Mutating a nanobody against cytidine deaminase

The target was a bacterial cytidine deaminase: MTSNELLYEARTLVSRSYSPYSHFRVAAILEDADGNIYGGVNVENSSYGMTMCAERSAVFAAVAAGARTFSRMVIYSPDGPPVPCGACRQVLWEFCDSDFVITVASDGVPARDFRLGDLLPEAFQL

The starting binder was this nanobody, numbered sequentially rather than by an antibody scheme: EVQLVESGGGLVQAGGSLRLSCVASGITIKNNSLAWYRQPPGNERDWVATIFLKILLYADSVKGRFTVSRDNAKNTLYLQMNSLEPEDTATYYCWDSDAQIWGQGTLVTVSS

The two are predicted to dock like this:
């Protein structure tokens, strides 16, 4: 699918965000090597530190469905540019290579592409 | 307790400058994705600037006038605002996207 088609899916999904504390709504759409897509939204928790990002939710759904090889991700928020957090970048690194593209999109702001390798210059590798 | 506290707002003449600070407590901001937002009176909250890793992003309306930075030793995010215009009048909020928390805001008023 194109980046615009993945963005459309993310825009549709974001209304399912559970964000009662920050009101910052995020959706992510992850594409596997076969062109299947997997969605995730942020799921907040009243206990600090237990909030789950949209990106990780999408990765977990994809792995549970049997996918292990991914081509790209789109992250969307209507509330401002949803740049990926450190935990999400590390989780993506487990399954993706340096050429994996992450598109960050928001309303009224030009979408931006990042290569995963540029976001993890000090990533852990064992 | 985890919190972000903004300061440095105030009344300033058009063309002037202000520096906003956002001090974090209960968390370390060193590797976090951090941003400034603003809410003009009677309007929605608008994105201003983001810093994550060594990447700096700015809204078009503030490019060249505003600079975001952080001091990891002081656990503090900054917004340097130059060439201020009346349209910059807003409550400014600090946002930590890793922690998913907002600060309480600091008011900036730019008079003509």
């Amino acid at each position: 699918m194109t980046s615009n088609e993945l963005l459309y899916e993310a825009r549709t999904l974001v209304s399912r965000s559970y964000s009662p504390y920050s009101h910052f709504r995020v959706a992510a759409i992850l594409e596997d090597a076969d062109g299947n897509i997997y969605g995730g939204v942020n799921v907040e928790n009243s206990s600090y530190g237990m909030t789950m990002c949209a990106e990780r939710s999408a990765v977990f759904a994809a792995v549970a469905a049997g996918a292990r090889t991914f081509s790209r991700m789109v992250i969307y928020s209507p509330d401002g540019p949803p740049v990926p957090c450190g935990a999400c970048r590390q989780v993506l690194w487990e399954f993706c290579d340096s050429d994996f593209v992450i598109t960050v999109a928001s309303d009224g702001v030009p979408a931006r592409d990042f290569r995963l390798g540029d976001l993890l210059p000090e990533a852990f590798q064992l | 307790e985890v919190q972000l506290v903004e300061s440095g707002g105030g009344l300033v003449q058009a063309g002037g400058s202000l520096r906003l600070s956002c001090v974090a407590s209960g968390i370390t901001i060193k590797n976090n994705s951090l941003a400034w937002y603003r809410q003009p009176p009677g309007n929605e909250r608008d994105w201003v600037a983001t810093i994550f890793l060594k990447i700096l992003l700015y809204a078009d309306s503030v490019k060249g006038r505003f600079t975001v930075s952080r001091d990891n030793a002081k656990n503090t995010l900054y917004l340097q605002m130059n060439s201020l215009e009346p349209e910059d009048t807003a409550t400014y909020y600090c946002w930590d996207s890793d922690a998913q928390i907002w600060g309480q805001g600091t008011l900036v008023t730019v008079s003509s």

All structures and outcomes here were computed predictions, not laboratory measurements.

The first variant changed the binder's L to Q at position 53, in CDR2, and D to S at position 98, in CDR3. Its predicted hold was far looser, so the starting design remained the baseline. L53 had rested against target L119, whereas Q53 met P121. D98 had lain against target C85 and hydrogen-bonded to the backbone of G86, but serine only grazed C85. Either loss could have mattered.

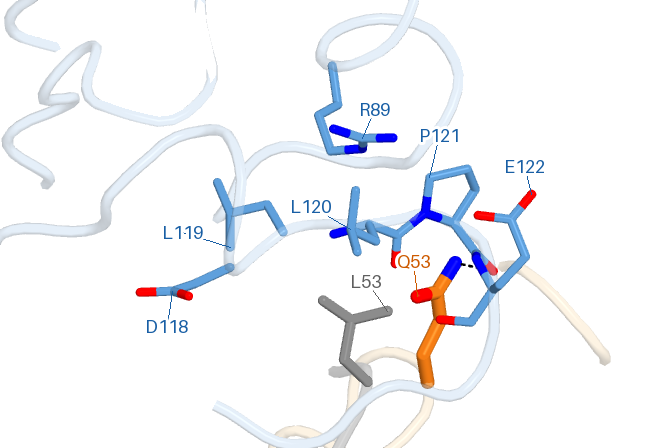
L to Q at position 53 near target L119 and P121, with the old side chain gray, the new one orange and target residues blue. In every panel, a dashed line is a polar contact in that particular model; only those that persist from model to model count as bonds in the text.

With I to V at position 55, in CDR2, and D to G at position 98, predicted recognition was far poorer. Valine preserved the contact with target F114, while glycine gave up the bond to target G86, making position 98 the likelier cause.

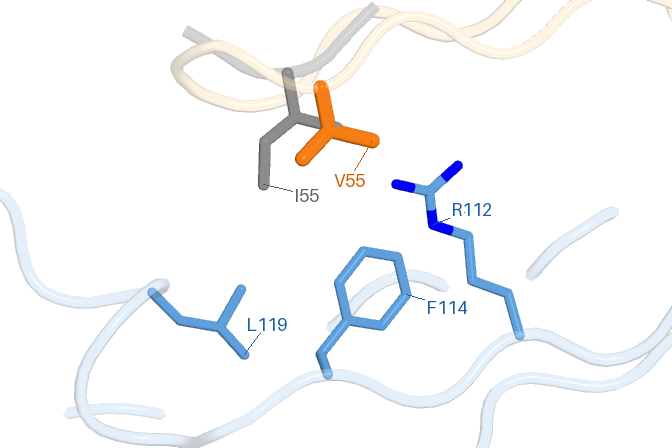
I to V at position 55, beside target R112, F114 and L119.

The variant with T to S at position 28, in CDR1, and F to V at position 52, in CDR2, was predicted to bind more strongly and became the baseline. Neither residue at 28 made lasting contact. V52 kept target V83 and L119 but no longer reached F114, and binder T50 lost target V83. Meanwhile, binder S33 and the backbone of binder N31 gained hydrogen bonds to target R89. Removing the bulky ring may have let CDR1 settle closer, though neither mutation was tested alone.

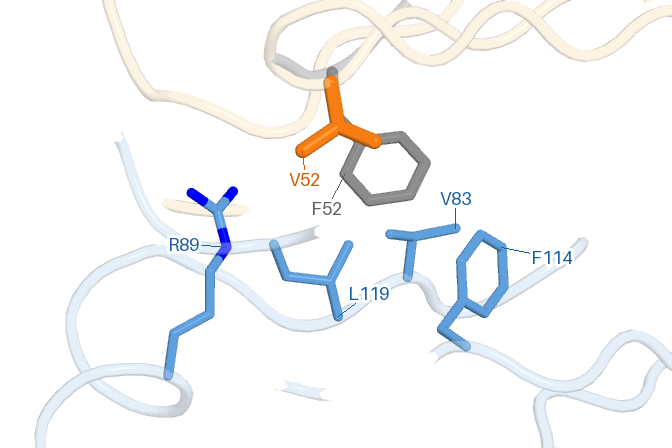
F to V at position 52, among target V83, R89, F114 and L119.

Next came Y to W at position 58, in CDR2, and D to S at position 98. The modelled hold was far looser. Tryptophan lost a faint contact with target R112, and binder S33 let go of target R89. Serine at 98 again lacked the bond to target G86, suggesting that a short hydroxyl could not replace the carboxylate.

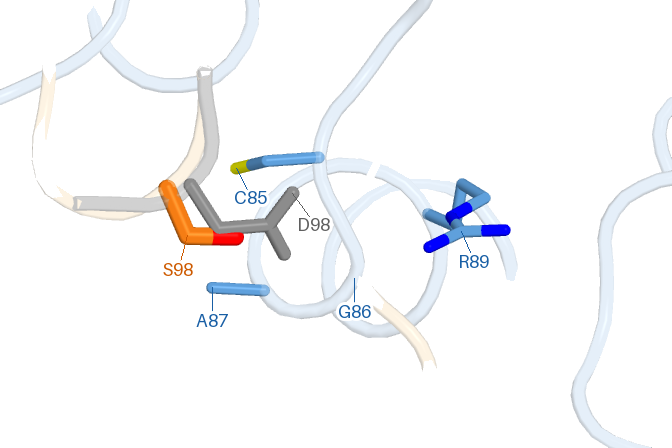
D to S at position 98, beside target C85 and G86.

With G to V at position 26 and N to R at position 31, both in CDR1, predicted recognition was poorer. Position 26 stayed out of steady contact. R31 kept its backbone bond to target R89 and reached P121, while binder S33 lost its bond to R89. These mixed changes left the cause unclear.

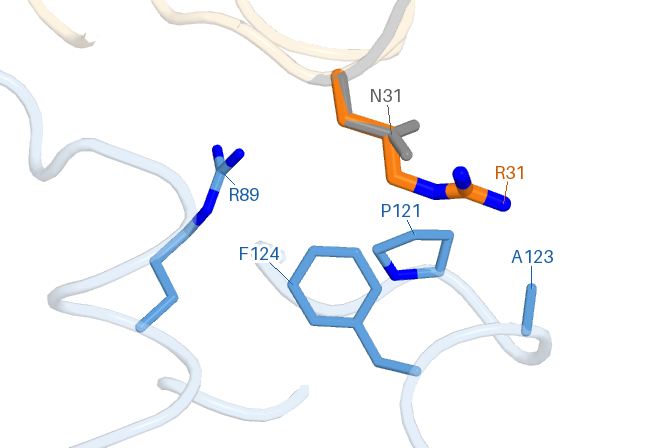
N to R at position 31, near target R89 and P121.

A variant with L to M at position 57, in CDR2, and Q to R at position 100, in CDR3, was expected to bind about as strongly as the baseline and was not kept. Methionine retained target R112 and added P81, while arginine lay against target T51 as glutamine had.

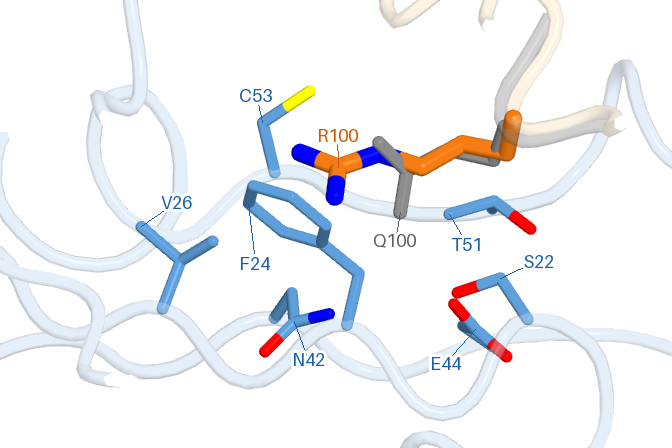
Q to R at position 100, near target N42, E44 and T51.

Changing N to Q at position 32, in CDR1, and S to D at position 97, in CDR3, loosened the predicted hold. Position 32 still only brushed target R89, and position 97 added target F24 to its faint contacts with V83 and C85. The contacts explained little, although a charge beside these nonpolar residues may have been costly.

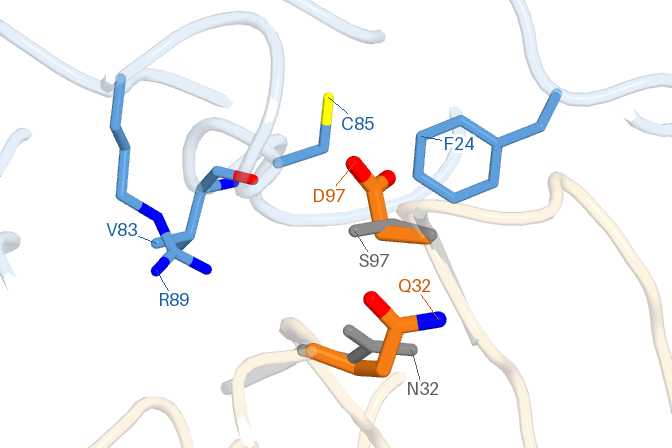
S to D at position 97 and N to Q at position 32, with target F24, V83, C85 and R89.

With I to L at position 27, in CDR1, and D to T at position 98, computed recognition was far poorer. Leucine lost isoleucine's contact with target Y48. Threonine, like serine, only skimmed target C85 and made no bond to G86.

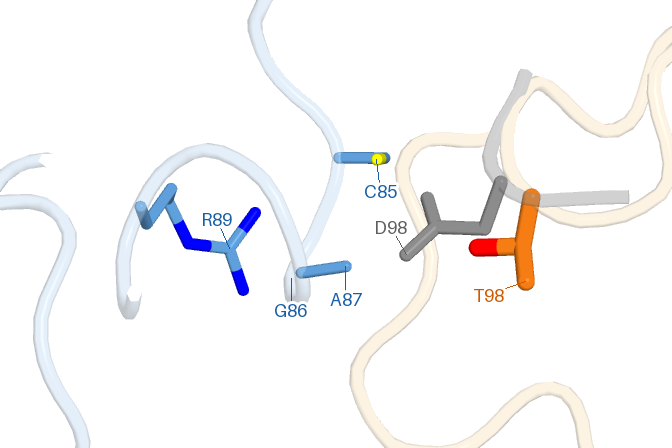
D to T at position 98, beside target C85 and G86.

The variant with D to Y at position 98 and Q to S at position 100 was predicted to bind far less strongly. The original residues had engaged target C85, G86 and T51, but the variant could not be placed reliably, so its contacts were unknown.

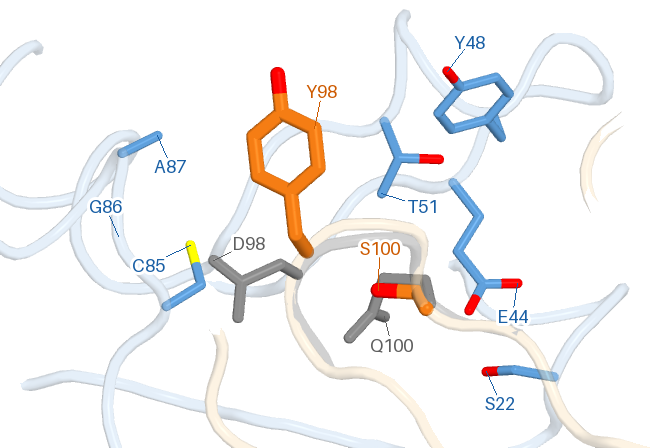
Q to S at position 100 and D to Y at position 98, overlaid on the baseline's pose near target T51, C85 and G86.

Changing L to T at position 56, in CDR2, and A to V at position 99, in CDR3, left the predicted hold about the same, and the baseline stood. Position 56 had no stable contact either way. Valine leaned on target Y48 as alanine had, and binder I27 lost Y48 without evident cost.

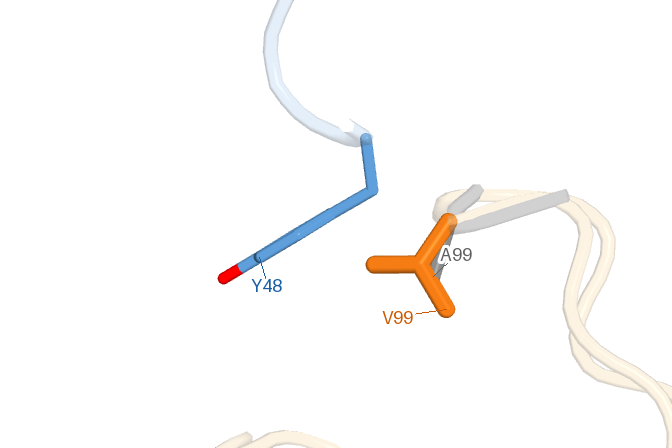
A to V at position 99, beside target Y48.

With N to E at position 31 and S to F at position 33, both in CDR1, predicted recognition was far poorer. E31 lost the backbone bond to target R89. S33 had hydrogen-bonded to target R89 and the backbone of P84, whereas phenylalanine pressed against V83 through G86, R89 and L119. Contacts shifted elsewhere too, with new bonds to the target backbone but binder V52 losing target V83. The ring may have crowded the site, though its effect could not be separated from the glutamate's.

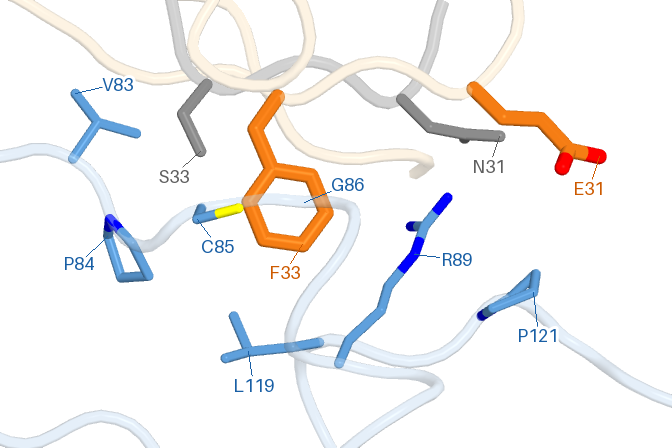
S to F at position 33 and N to E at position 31, with target V83, P84, R89 and L119.

The variant with L to Y at position 57 and Y to R at position 58 was expected to bind less strongly. Y57 spread from target R112 onto P81, V83 and F114, while R58 lost a glancing contact with R112. Broader contact did not help this pair, perhaps because arginine brought a like charge near R112.

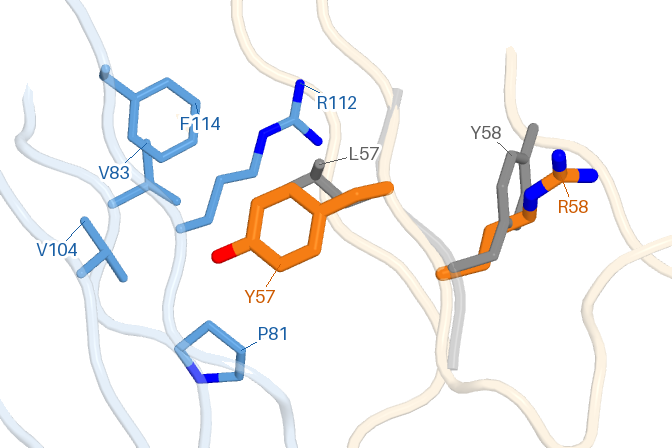
L to Y at position 57 and Y to R at position 58, with target P81, V83, R112 and F114.

Changing L to M at position 57 and Q to Y at position 100 tightened the predicted hold, and both mutations entered the baseline. M57 reached target P81, V83 and F114 as well as R112. Y100 kept target T51 and added N42 and E44. The earlier M57 variant differed only in having arginine at 100, which pointed to the tyrosine, whose broad ring and hydroxyl may suit this polar patch.

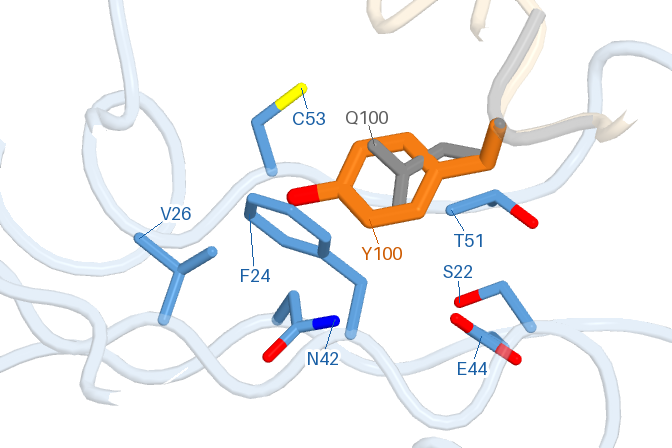
Q to Y at position 100, near target N42, E44 and T51.

With S to V at position 33 and L to T at position 56, predicted recognition was intact but no better, so neither was kept. Valine traded serine's hydrogen bonds to target P84 and R89 for contact with V83, suggesting that those bonds were replaceable. Position 56 still only grazed target R112.

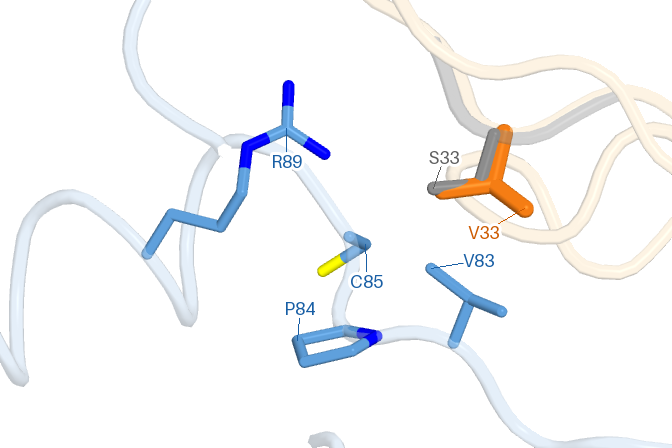
S to V at position 33, beside target V83, P84 and R89.

The variant with S to M at position 33 and D to L at position 98 was predicted to bind far less strongly. Methionine made the same trade that had been tolerated with valine. Leucine retained target C85 but lost the bond to G86, suggesting that nonpolar contact alone was not enough at 98.

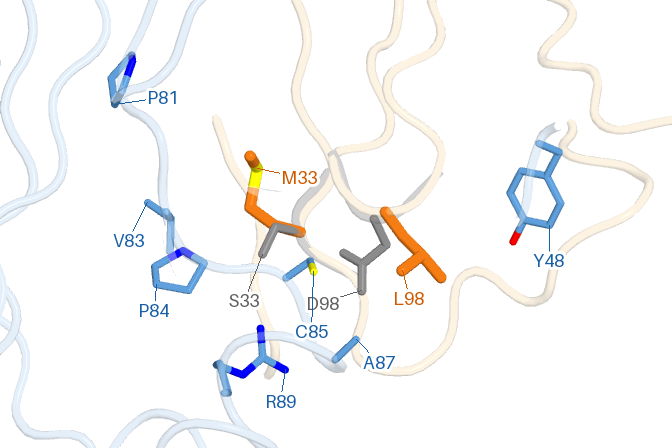
S to M at position 33 and D to L at position 98, with target V83, P84, C85 and R89.

Changing S to T at position 33 and M to L at position 57 left the modelled hold about the same, and the baseline stayed. Threonine preserved serine's hydrogen bonds and added target V83. Leucine kept target R112 and F114 but gave up P81 and V83, so methionine appeared dispensable.

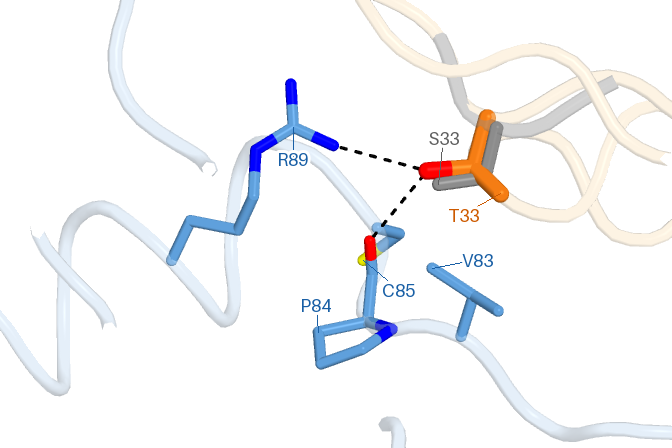
S to T at position 33, beside target V83, P84 and R89.

The best design carried T to S at position 28, F to V at position 52, L to M at position 57 and Q to Y at position 100. Its interface was modelled with confidence, and its predicted binding was far better than the starting design's.

Its sequence was: EVQLVESGGGLVQAGGSLRLSCVASGISIKNNSLAWYRQPPGNERDWVATIVLKILMYADSVKGRFTVSRDNAKNTLYLQMNSLEPEDTATYYCWDSDAYIWGQGTLVTVSS

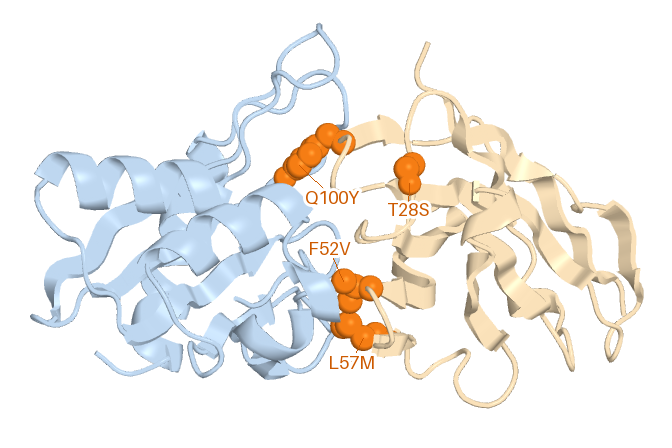
The final complex, with the target pale blue, the binder pale orange and side chains that differ from the start as orange spheres.

Above all, the predictions favored aspartate at binder position 98, against target C85 and bonded to the backbone of G86. Every variant that replaced it fared far worse, although each carried a second mutation. They also favored tyrosine at 100, facing target N42, E44 and T51, and moderately sized hydrophobic residues in CDR2: V52, L53, I55 and methionine or leucine at 57, over target V83, R112, F114 and L119. Near target R89, they favored keeping binder N31 and a small residue at 33, whether serine, threonine or valine. Binder Y37, W47, W95 and W102 supplied aromatic contacts that were never varied.

The things to avoid, with the caution that all came in pairs, were losing D98, bulk at 33, glutamine at 53, and new charges at 31, 58 or 97.